Side-chain substitutions in a minibinder against a bacterial ChrR-like cupin domain-containing protein

The starting design is a helical minibinder of 86 residues that rests its first and third helices mostly against loops of the target, a bacterial ChrR-like cupin domain-containing protein.

Target sequence: MKRLFVVLAAVSVSMAACSDRAGRPAVAENEGGTPLMVSFAELKWTELPEVKGTQFAVLSGDPKRGEYTQMRKIPARTDNPLHTHSSQIKMVIISGVLYVGSDLASARDFGPGSVIVLPANWVHVSGCRAGSDCVFYQEGNGKFDYKPAAEASPNR

Starting design: SLPELFRELVRKMDEAMDVLFESGDPDDEEYQRKVAEVKEAAKKIYEAREAEGGKPLTPQQKLTLRWTRNVFGPIPDLADIEDAEV

The predicted pose of the binder on its target:
Amino acid sequence: MKRLFVVLAAVSVSMAACSDRAGRPAVAENEGGTPLMVSFAELKWTELPEVKGTQFAVLSGDPKRGEYTQMRKIPARTDNPLHTHSSQIKMVIISGVLYVGSDLASARDFGPGSVIVLPANWVHVSGCRAGSDCVFYQEGNGKFDYKPAAEASPNR
Amino acid sequence: SLPELFRELVRKMDEAMDVLFESGDPDDEEYQRKVAEVKEAAKKIYEAREAEGGKPLTPQQKLTLRWTRNVFGPIPDLADIEDAEV
Repeated sequence: MKRLFVVLAAVSVSMAACSDRAGRPAVAENEGGTPLMVSFAELKWTELPEVKGTQFAVLSGDPKRGEYTQMRKIPARTDNPLHTHSSQIKMVIISGVLYVGSDLASARDFGPGSVIVLPANWVHVSGCRAGSDCVFYQEGNGKFDYKPAAEASPNR
Repeated sequence: SLPELFRELVRKMDEAMDVLFESGDPDDEEYQRKVAEVKEAAKKIYEAREAEGGKPLTPQQKLTLRWTRNVFGPIPDLADIEDAEV
């Protein structure tokens, strides 16, 4: 009578994840998962070369190549005109008041705890209200870009 | 017309941003050439406004010009557009 309950949990351990260094891609090496545990004070901020005060800290992936997760910090009174992103962006606001809308007149304010999903190729404005800097979690399902857009009618 | 000039400015900005995101270096020579093209496109907008007697800009157009100055630097030989509140 074979009533041996063999619950051997197959532990999928990627040996390639044994050496954790800053900047490692999250793609294949994170299938089995290496913990990511970073306090706010340990974030490694990189400034965008031409956008003063705008900083990001990559958590996983590479925003220059594909899917990523990151922290973002933008100064109070940052205002971005109409633009798009080629990929979907998801955001969770941590501090400050971020605004987003299809134009300035329809823009809405989003404080801490708010969730924003920006569809790919959606023409919008965004920024950080006066009073405090904006800090937020951001992830993209493709590489990050910033594509300026005109308010005029669609191209024909 | 002003709408056409703003479309051209936006096109030039998109070209510059593509180079910047590819290189990651604001001192890149190709990027700096694109920046000069952006500034020339912005200068044409200022000149067209003067030729039309200072036609008012929309809030979106004001924001675009302010962003252009903040990202690409001041436009030589012209006063900057006064910042608009958003």

Helix 1 follows the target loop from Phe144 to Ala150, where binder Asp14 and Asp18 form salt bridges with target Lys147, and binder Phe21 meets target Phe144 and Tyr146. Helix 3 covers target Asp79, Pro81 and Leu104. All structures and effects on binding described here come from computational prediction, not laboratory measurement. Each trial modifies the incumbent, the best design so far.

Trial 1 makes p.Leu63Thr in helix 3, where the leucine lies against target Asp79, Pro81 and Leu104. The variant shows essentially unchanged predicted binding and is not kept. The smaller threonine still reaches Asp79 and Pro81, suggesting that its lost contact with Leu104 is dispensable.

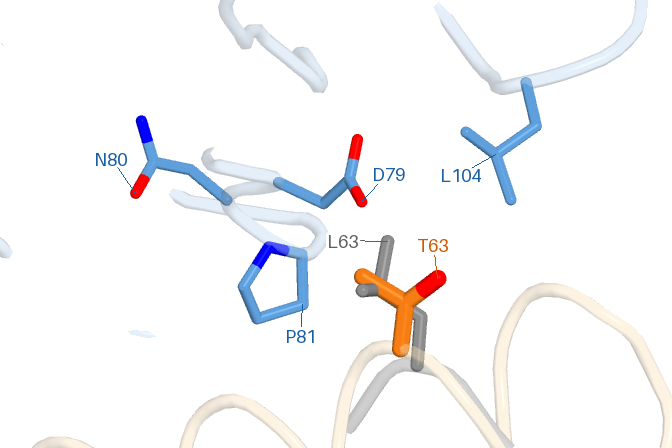
The p.Leu63Thr site, with the old side chain in gray, the new one in orange and target Asp79, Asn80, Pro81 and Leu104 in blue. Each close-up shows one of several predicted models, with close polar atoms joined by dashes; some don't hold up in repeat predictions, and the text doesn't count them.

Trial 2, p.Arg66Met, replaces a helix 3 arginine that forms a salt bridge with target Asp79. Incorporating it is not expected to alter affinity appreciably, and the incumbent stays. The uncharged methionine has no stable target contact, so the salt bridge seems to contribute little.

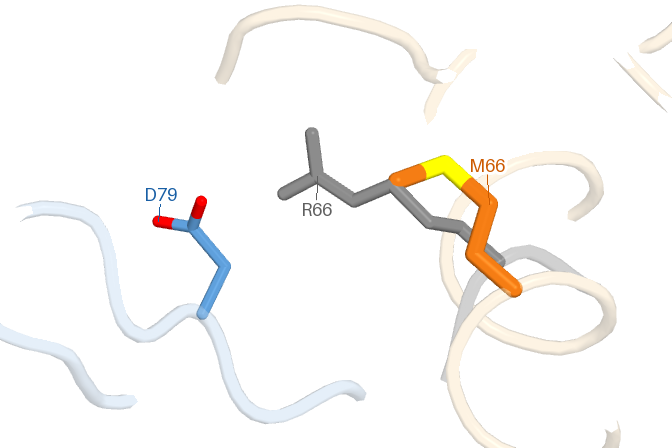
The p.Arg66Met site beside target Asp79.

Trial 3 is p.Val10Lys + p.Leu20Thr + p.Leu63Lys. In helix 1, Val10 touches target Pro148, Ala149 and Ala150, and Leu20 touches target Glu50, while binder Leu63 covers the patch around target Pro81. Following these substitutions, the binder is predicted to bind far more weakly, and they are dropped. No reliable bound arrangement emerges. Placing lysines against largely nonpolar surfaces may be costly, although no substitution is tested alone.

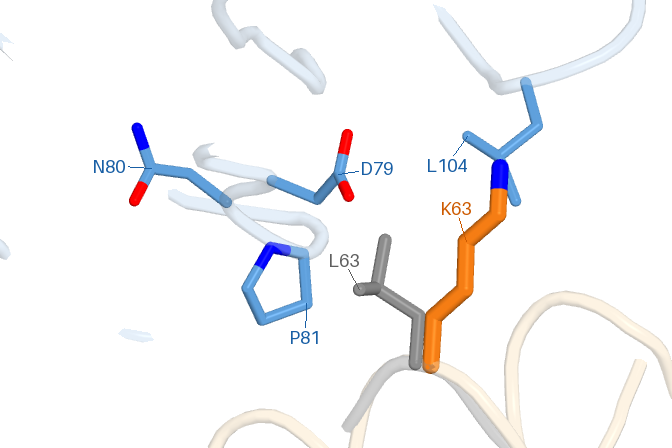
The p.Leu63Lys site, with the variant laid onto the earlier design's pose, near target Asp79, Asn80, Pro81 and Leu104.

Trial 4, p.Asn70His, changes a helix 3 residue with no consistent target contact. Afterwards the binder shows rough parity in computed affinity with the incumbent, which stays. The histidine lies against target Lys52 and hydrogen bonds to its backbone, perhaps only repaying the cost of displacing water.

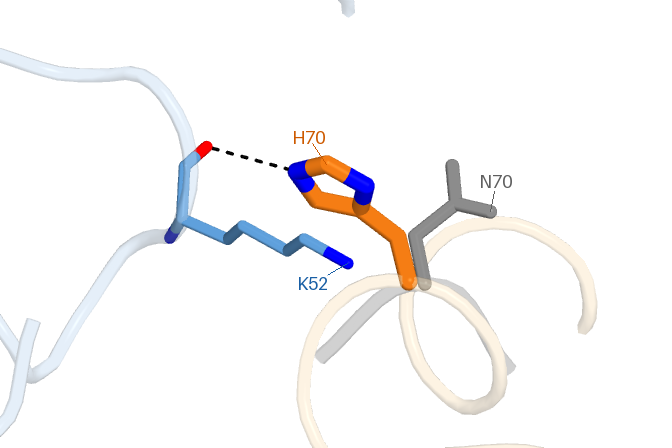
The p.Asn70His site beside target Lys52.

Trial 5, p.Val10Trp + p.Leu20Phe + p.Tyr31Asn, alters the residues facing the target's Pro148 loop and Glu50, along with a helix 2 tyrosine outside the interface. The variant is predicted to associate far less readily than the incumbent and is discarded. It cannot be placed on the target with confidence. Tryptophan may be too bulky for the valine's space, but the other changes could share responsibility.

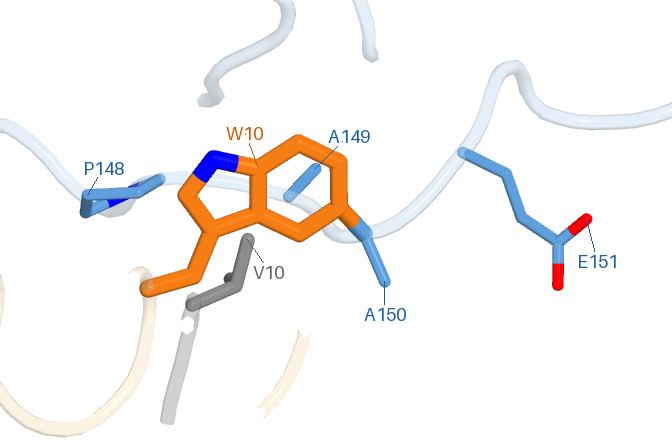
The p.Val10Trp site with target Pro148, Ala149, Ala150 and Glu151.

Trial 6 is p.Leu20Phe + p.Pro26Leu + p.Tyr31Thr. Binder Leu20 and loop residue Pro26 rest on target Glu50 and Pro49, respectively, while Tyr31 has no target partner. The variant shows poorer predicted binding and is set aside. The binder shifts, leaving its Phe20 and Thr31 without lasting contacts and its Leu26 just grazing target Met1. Losing the hold on the Pro49 loop may contribute, as may altered packing within the binder.

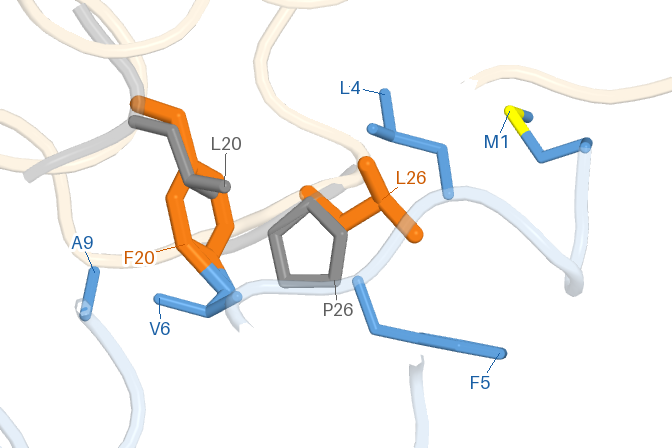
The p.Leu20Phe and p.Pro26Leu sites, with the old binder laid onto the new pose, near target Met1, Leu4, Phe5, Val6 and Ala9.

Trial 7, p.Trp67Arg, replaces a helix 3 tryptophan nestled against target Pro81, Tyr146 and Pro148. Incorporating it is predicted to reduce affinity greatly, so tryptophan stays. Arginine hydrogen bonds to target Asn80 and Tyr146 and still touches Pro81 and Tyr146, but both it and binder Met17 are out of contact with Pro148. A broad aromatic ring stacks well against prolines, and polar bonds apparently cannot replace that fit.

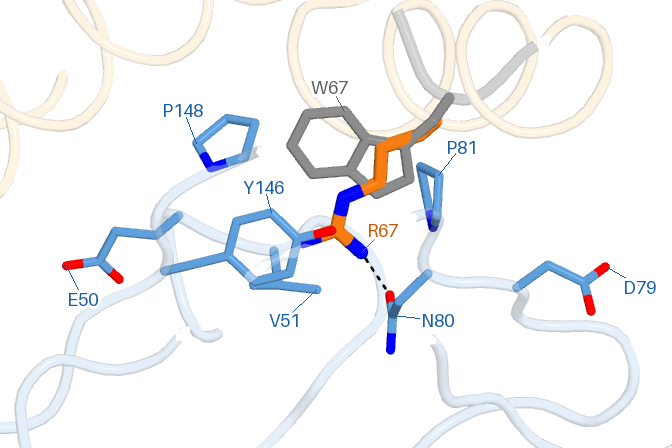
The p.Trp67Arg site among target residues including Asn80, Pro81, Tyr146 and Pro148.

Trial 8, p.Leu20Lys + p.Pro26Asn + p.Leu63Tyr, changes the binder's contacts with target Glu50, Pro49 and the Pro81 patch, respectively. Following these substitutions, modelled binding is much weaker, and none is retained. No dependable pose results, so contacts cannot identify the cause.

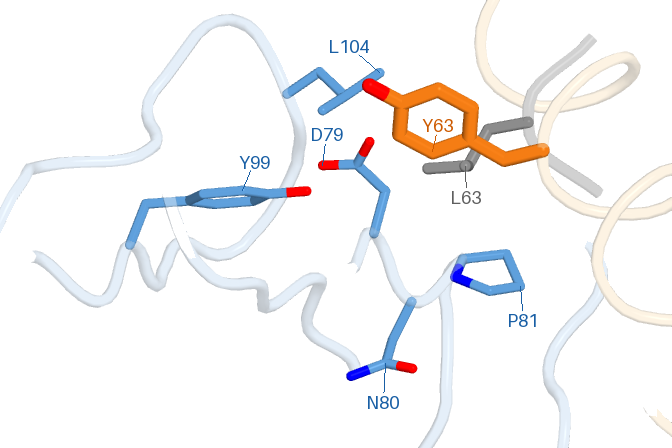
The p.Leu63Tyr site with target Asp79, Asn80, Pro81, Tyr99 and Leu104.

Trial 9, p.Arg66Ile, returns to the arginine paired with target Asp79. After it, the binder is expected to roughly match the incumbent in affinity and does not replace it. Isoleucine makes no persistent target contact, and binder Leu20 loses touch with target Glu50. The salt bridge again appears optional.

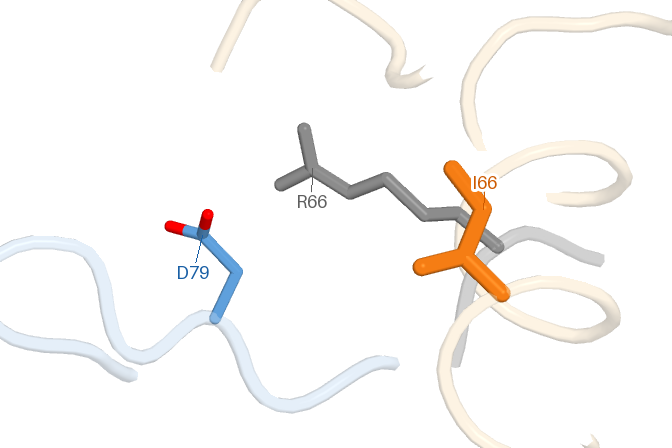
The p.Arg66Ile site beside target Asp79.

Trial 10, p.Val10Ile + p.Met17Lys + p.Leu20Phe, lies wholly in helix 1, where Val10 and Met17 share target Pro148 and Leu20 meets target Glu50. The variant is computed to associate much less readily than the incumbent and is dropped. Ile10 keeps the valine's contacts, Lys17 hydrogen bonds to the backbone of target Tyr146, Phe20 moves to target Pro49, and binder Val71 picks up Glu50. However, binder Asp14 and Asp18 lose their salt bridges to target Lys147, and binder Phe21 leaves target Phe144. The new lysine might compete for those aspartates, though its effect is not isolated.

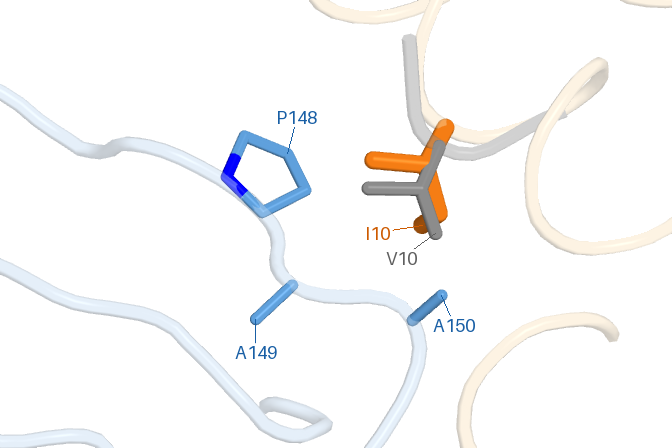
The p.Val10Ile site with target Pro148, Ala149 and Ala150.

Trial 11 is p.Val10Leu + p.Gln60Phe + p.Arg66Lys. The original residues engage the target's Pro148 loop, Leu104 and Asp79, respectively. The variant shows far poorer predicted binding and is not kept. Its position on the target is uncertain. Since binder position 66 tolerates other changes, crowding at position 10 or 60 is a plausible but unproven cause.

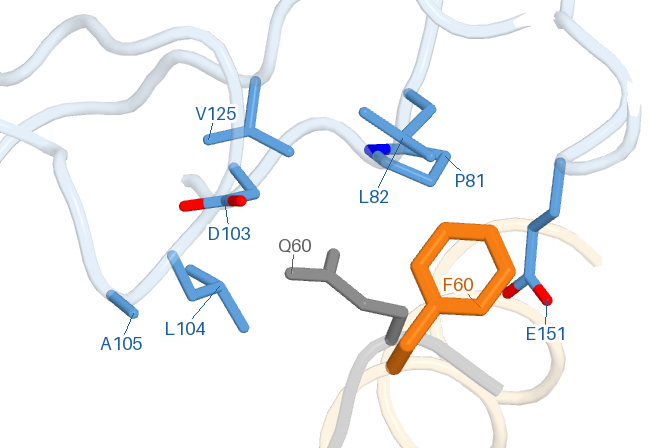
The p.Gln60Phe site among target residues including Leu82, Asp103, Leu104 and Glu151.

Trial 12, p.Val10Ala, shortens the side chain facing target Pro148, Ala149 and Ala150. Incorporating it is predicted to boost affinity, and the variant becomes the incumbent. Alanine gives up Pro148 but keeps Ala149 and Ala150, while binder Asp14 now also nestles against target Lys147. The smaller side chain may let helix 1 settle more closely onto the loop.

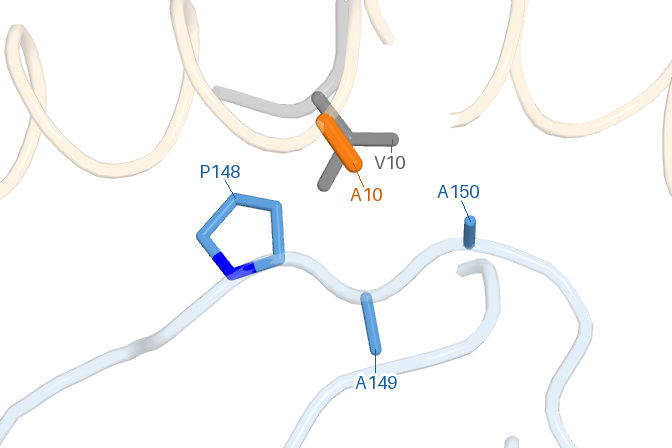
The p.Val10Ala site with target Pro148, Ala149 and Ala150.

Trial 13 adds p.Ile75Val to the Ala10 design, at a loop position with no regular target contact. Following it, the binder is predicted to bind about as strongly as before, and isoleucine is retained. Valine also stays off the target, which probably explains the similarity.

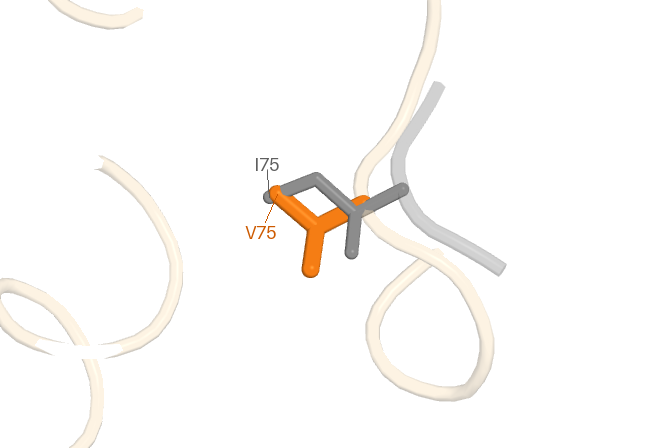
The p.Ile75Val site, with no target residue close enough to draw.

Trial 14, p.Met13Gln, changes a helix 1 methionine that touches target Pro148. Afterwards the binder shows approximate parity in modelled affinity with the incumbent, which stays. Glutamine keeps the contact, suggesting that a polar side chain of similar length serves equally well.

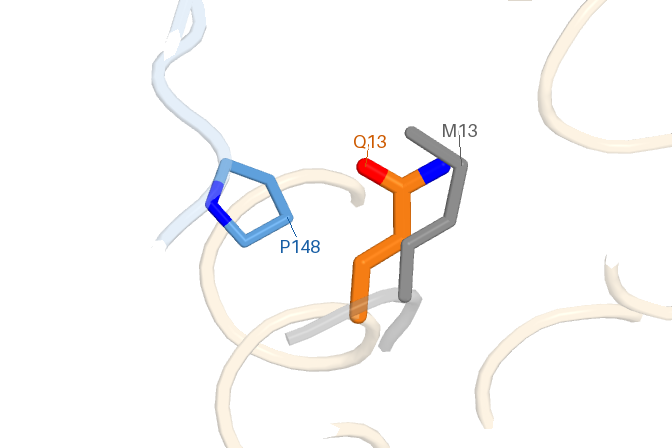
The p.Met13Gln site beside target Pro148.

Trial 15 is p.Ser1Met + p.Met13Gln + p.Leu78Tyr. Binder Met13 touches target Pro148, whereas Ser1 and Leu78 sit in binder loops without stable target contacts. The variant is predicted to associate more readily than the incumbent, and all three substitutions are carried forward. Gln13 keeps Pro148, and the new loop residues remain off the target. Elsewhere, binder Gln60 gains target Asp103, and binder Val86 recovers its starting contacts with target Asp79 and Leu104. Because p.Met13Gln alone is neutral, the gain may be an indirect effect of the loop changes or of the combination.

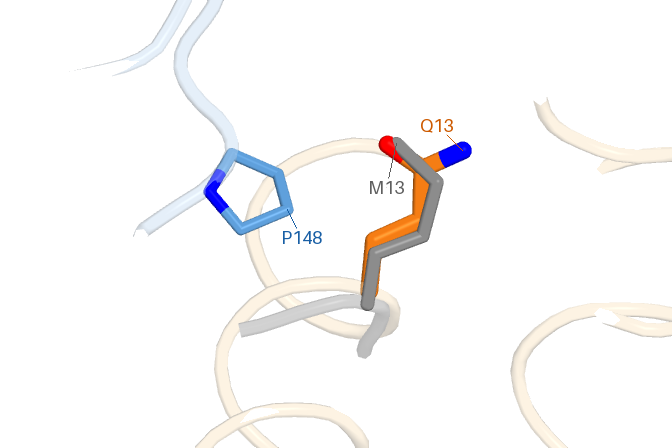
The p.Met13Gln site in the triple variant, beside target Pro148.

Trial 16 makes p.Leu63Tyr by itself, replacing the leucine on target Asp79, Pro81 and Leu104. The variant shows much poorer computed binding and is discarded. Tyrosine keeps those partners, adds target Asn80 and Val125, and hydrogen bonds to target Tyr99 and the backbones of Asn80 and Ser126. The binder shifts, however: its Gln60 trades target Asp103 and a hydrogen bond to the Leu104 backbone for Leu82, and its Val86 leaves Asp79. Binder Arg7 pairs with target Glu151, and binder Arg66 touches Asp79. The larger ring probably forces a less favorable seating despite the added contacts.

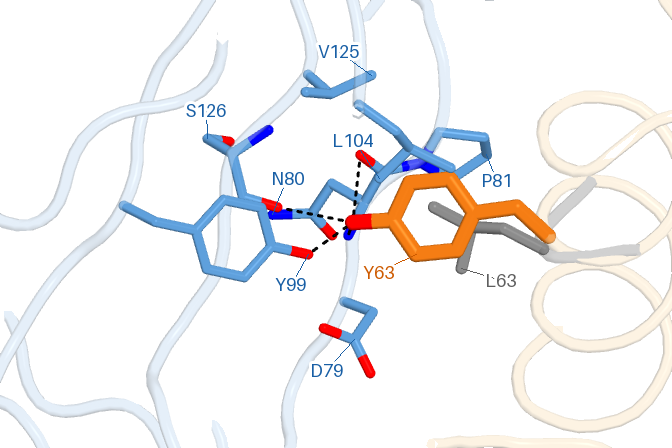
The p.Leu63Tyr site with target Asp79, Asn80, Pro81, Tyr99, Leu104, Val125 and Ser126.

Trial 17, p.Ser23Thr, alters a helix 1 serine with no sustained target contact. Incorporating it is expected to leave affinity about the same, and serine stays. Threonine likewise finds no partner, so its extra methyl group seems immaterial.

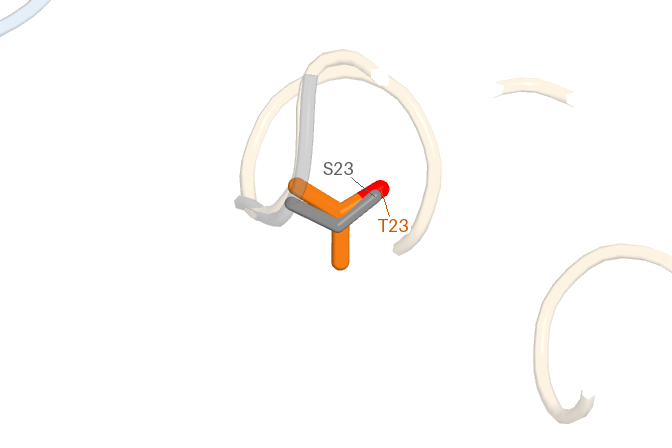
The p.Ser23Thr site, with no target residue near enough to show.

The best design overall carries p.Ser1Met + p.Val10Ala + p.Met13Gln + p.Leu78Tyr. It is predicted to bind far better than the starting design, and its interface is modelled with confidence.

Final design: MLPELFRELARKQDEAMDVLFESGDPDDEEYQRKVAEVKEAAKKIYEAREAEGGKPLTPQQKLTLRWTRNVFGPIPDYADIEDAEV

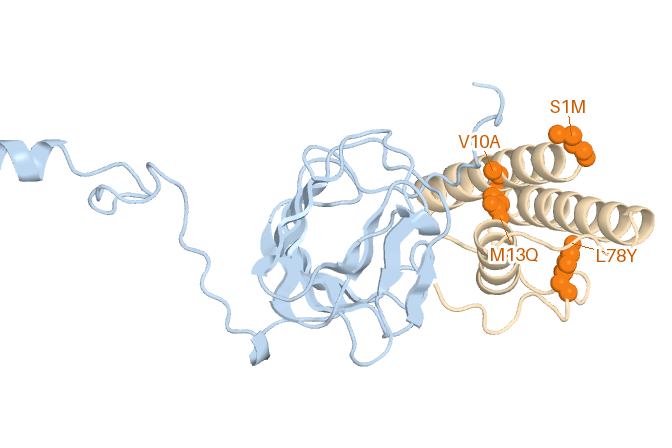
The whole final complex, with the target in pale blue, the binder in pale orange and side chains that differ from the start as orange spheres.

The predictions favor a binder that fits closely along the target loop from Phe144 to Ala150. In helix 1, that means a small alanine at position 10, acidic residues at 14 and 18 for target Lys147, methionine at 17 against target Tyr146 and Pro148, and an aromatic ring at 21 against target Phe144 and Tyr146. Binder Leu20 and Pro26 cover target Glu50 and Pro49. Apart from position 10, these preferences rest on contacts and combined substitutions. In helix 3, the predictions favor tryptophan at 67 spanning target Pro81 and Pro148 and a modestly sized leucine or threonine at 63, while the retained Gln60 hydrogen bonds to target Glu151 and the Leu104 backbone. Binder position 13 accepts methionine or glutamine, and position 66 needs no charge. The predictions disfavor arginine at 67, tyrosine at 63 and, less certainly, bulk at 10 or 60 and lysine at the nonpolar contact positions. Added hydrogen bonds bring no predicted benefit where they disturb the existing fit.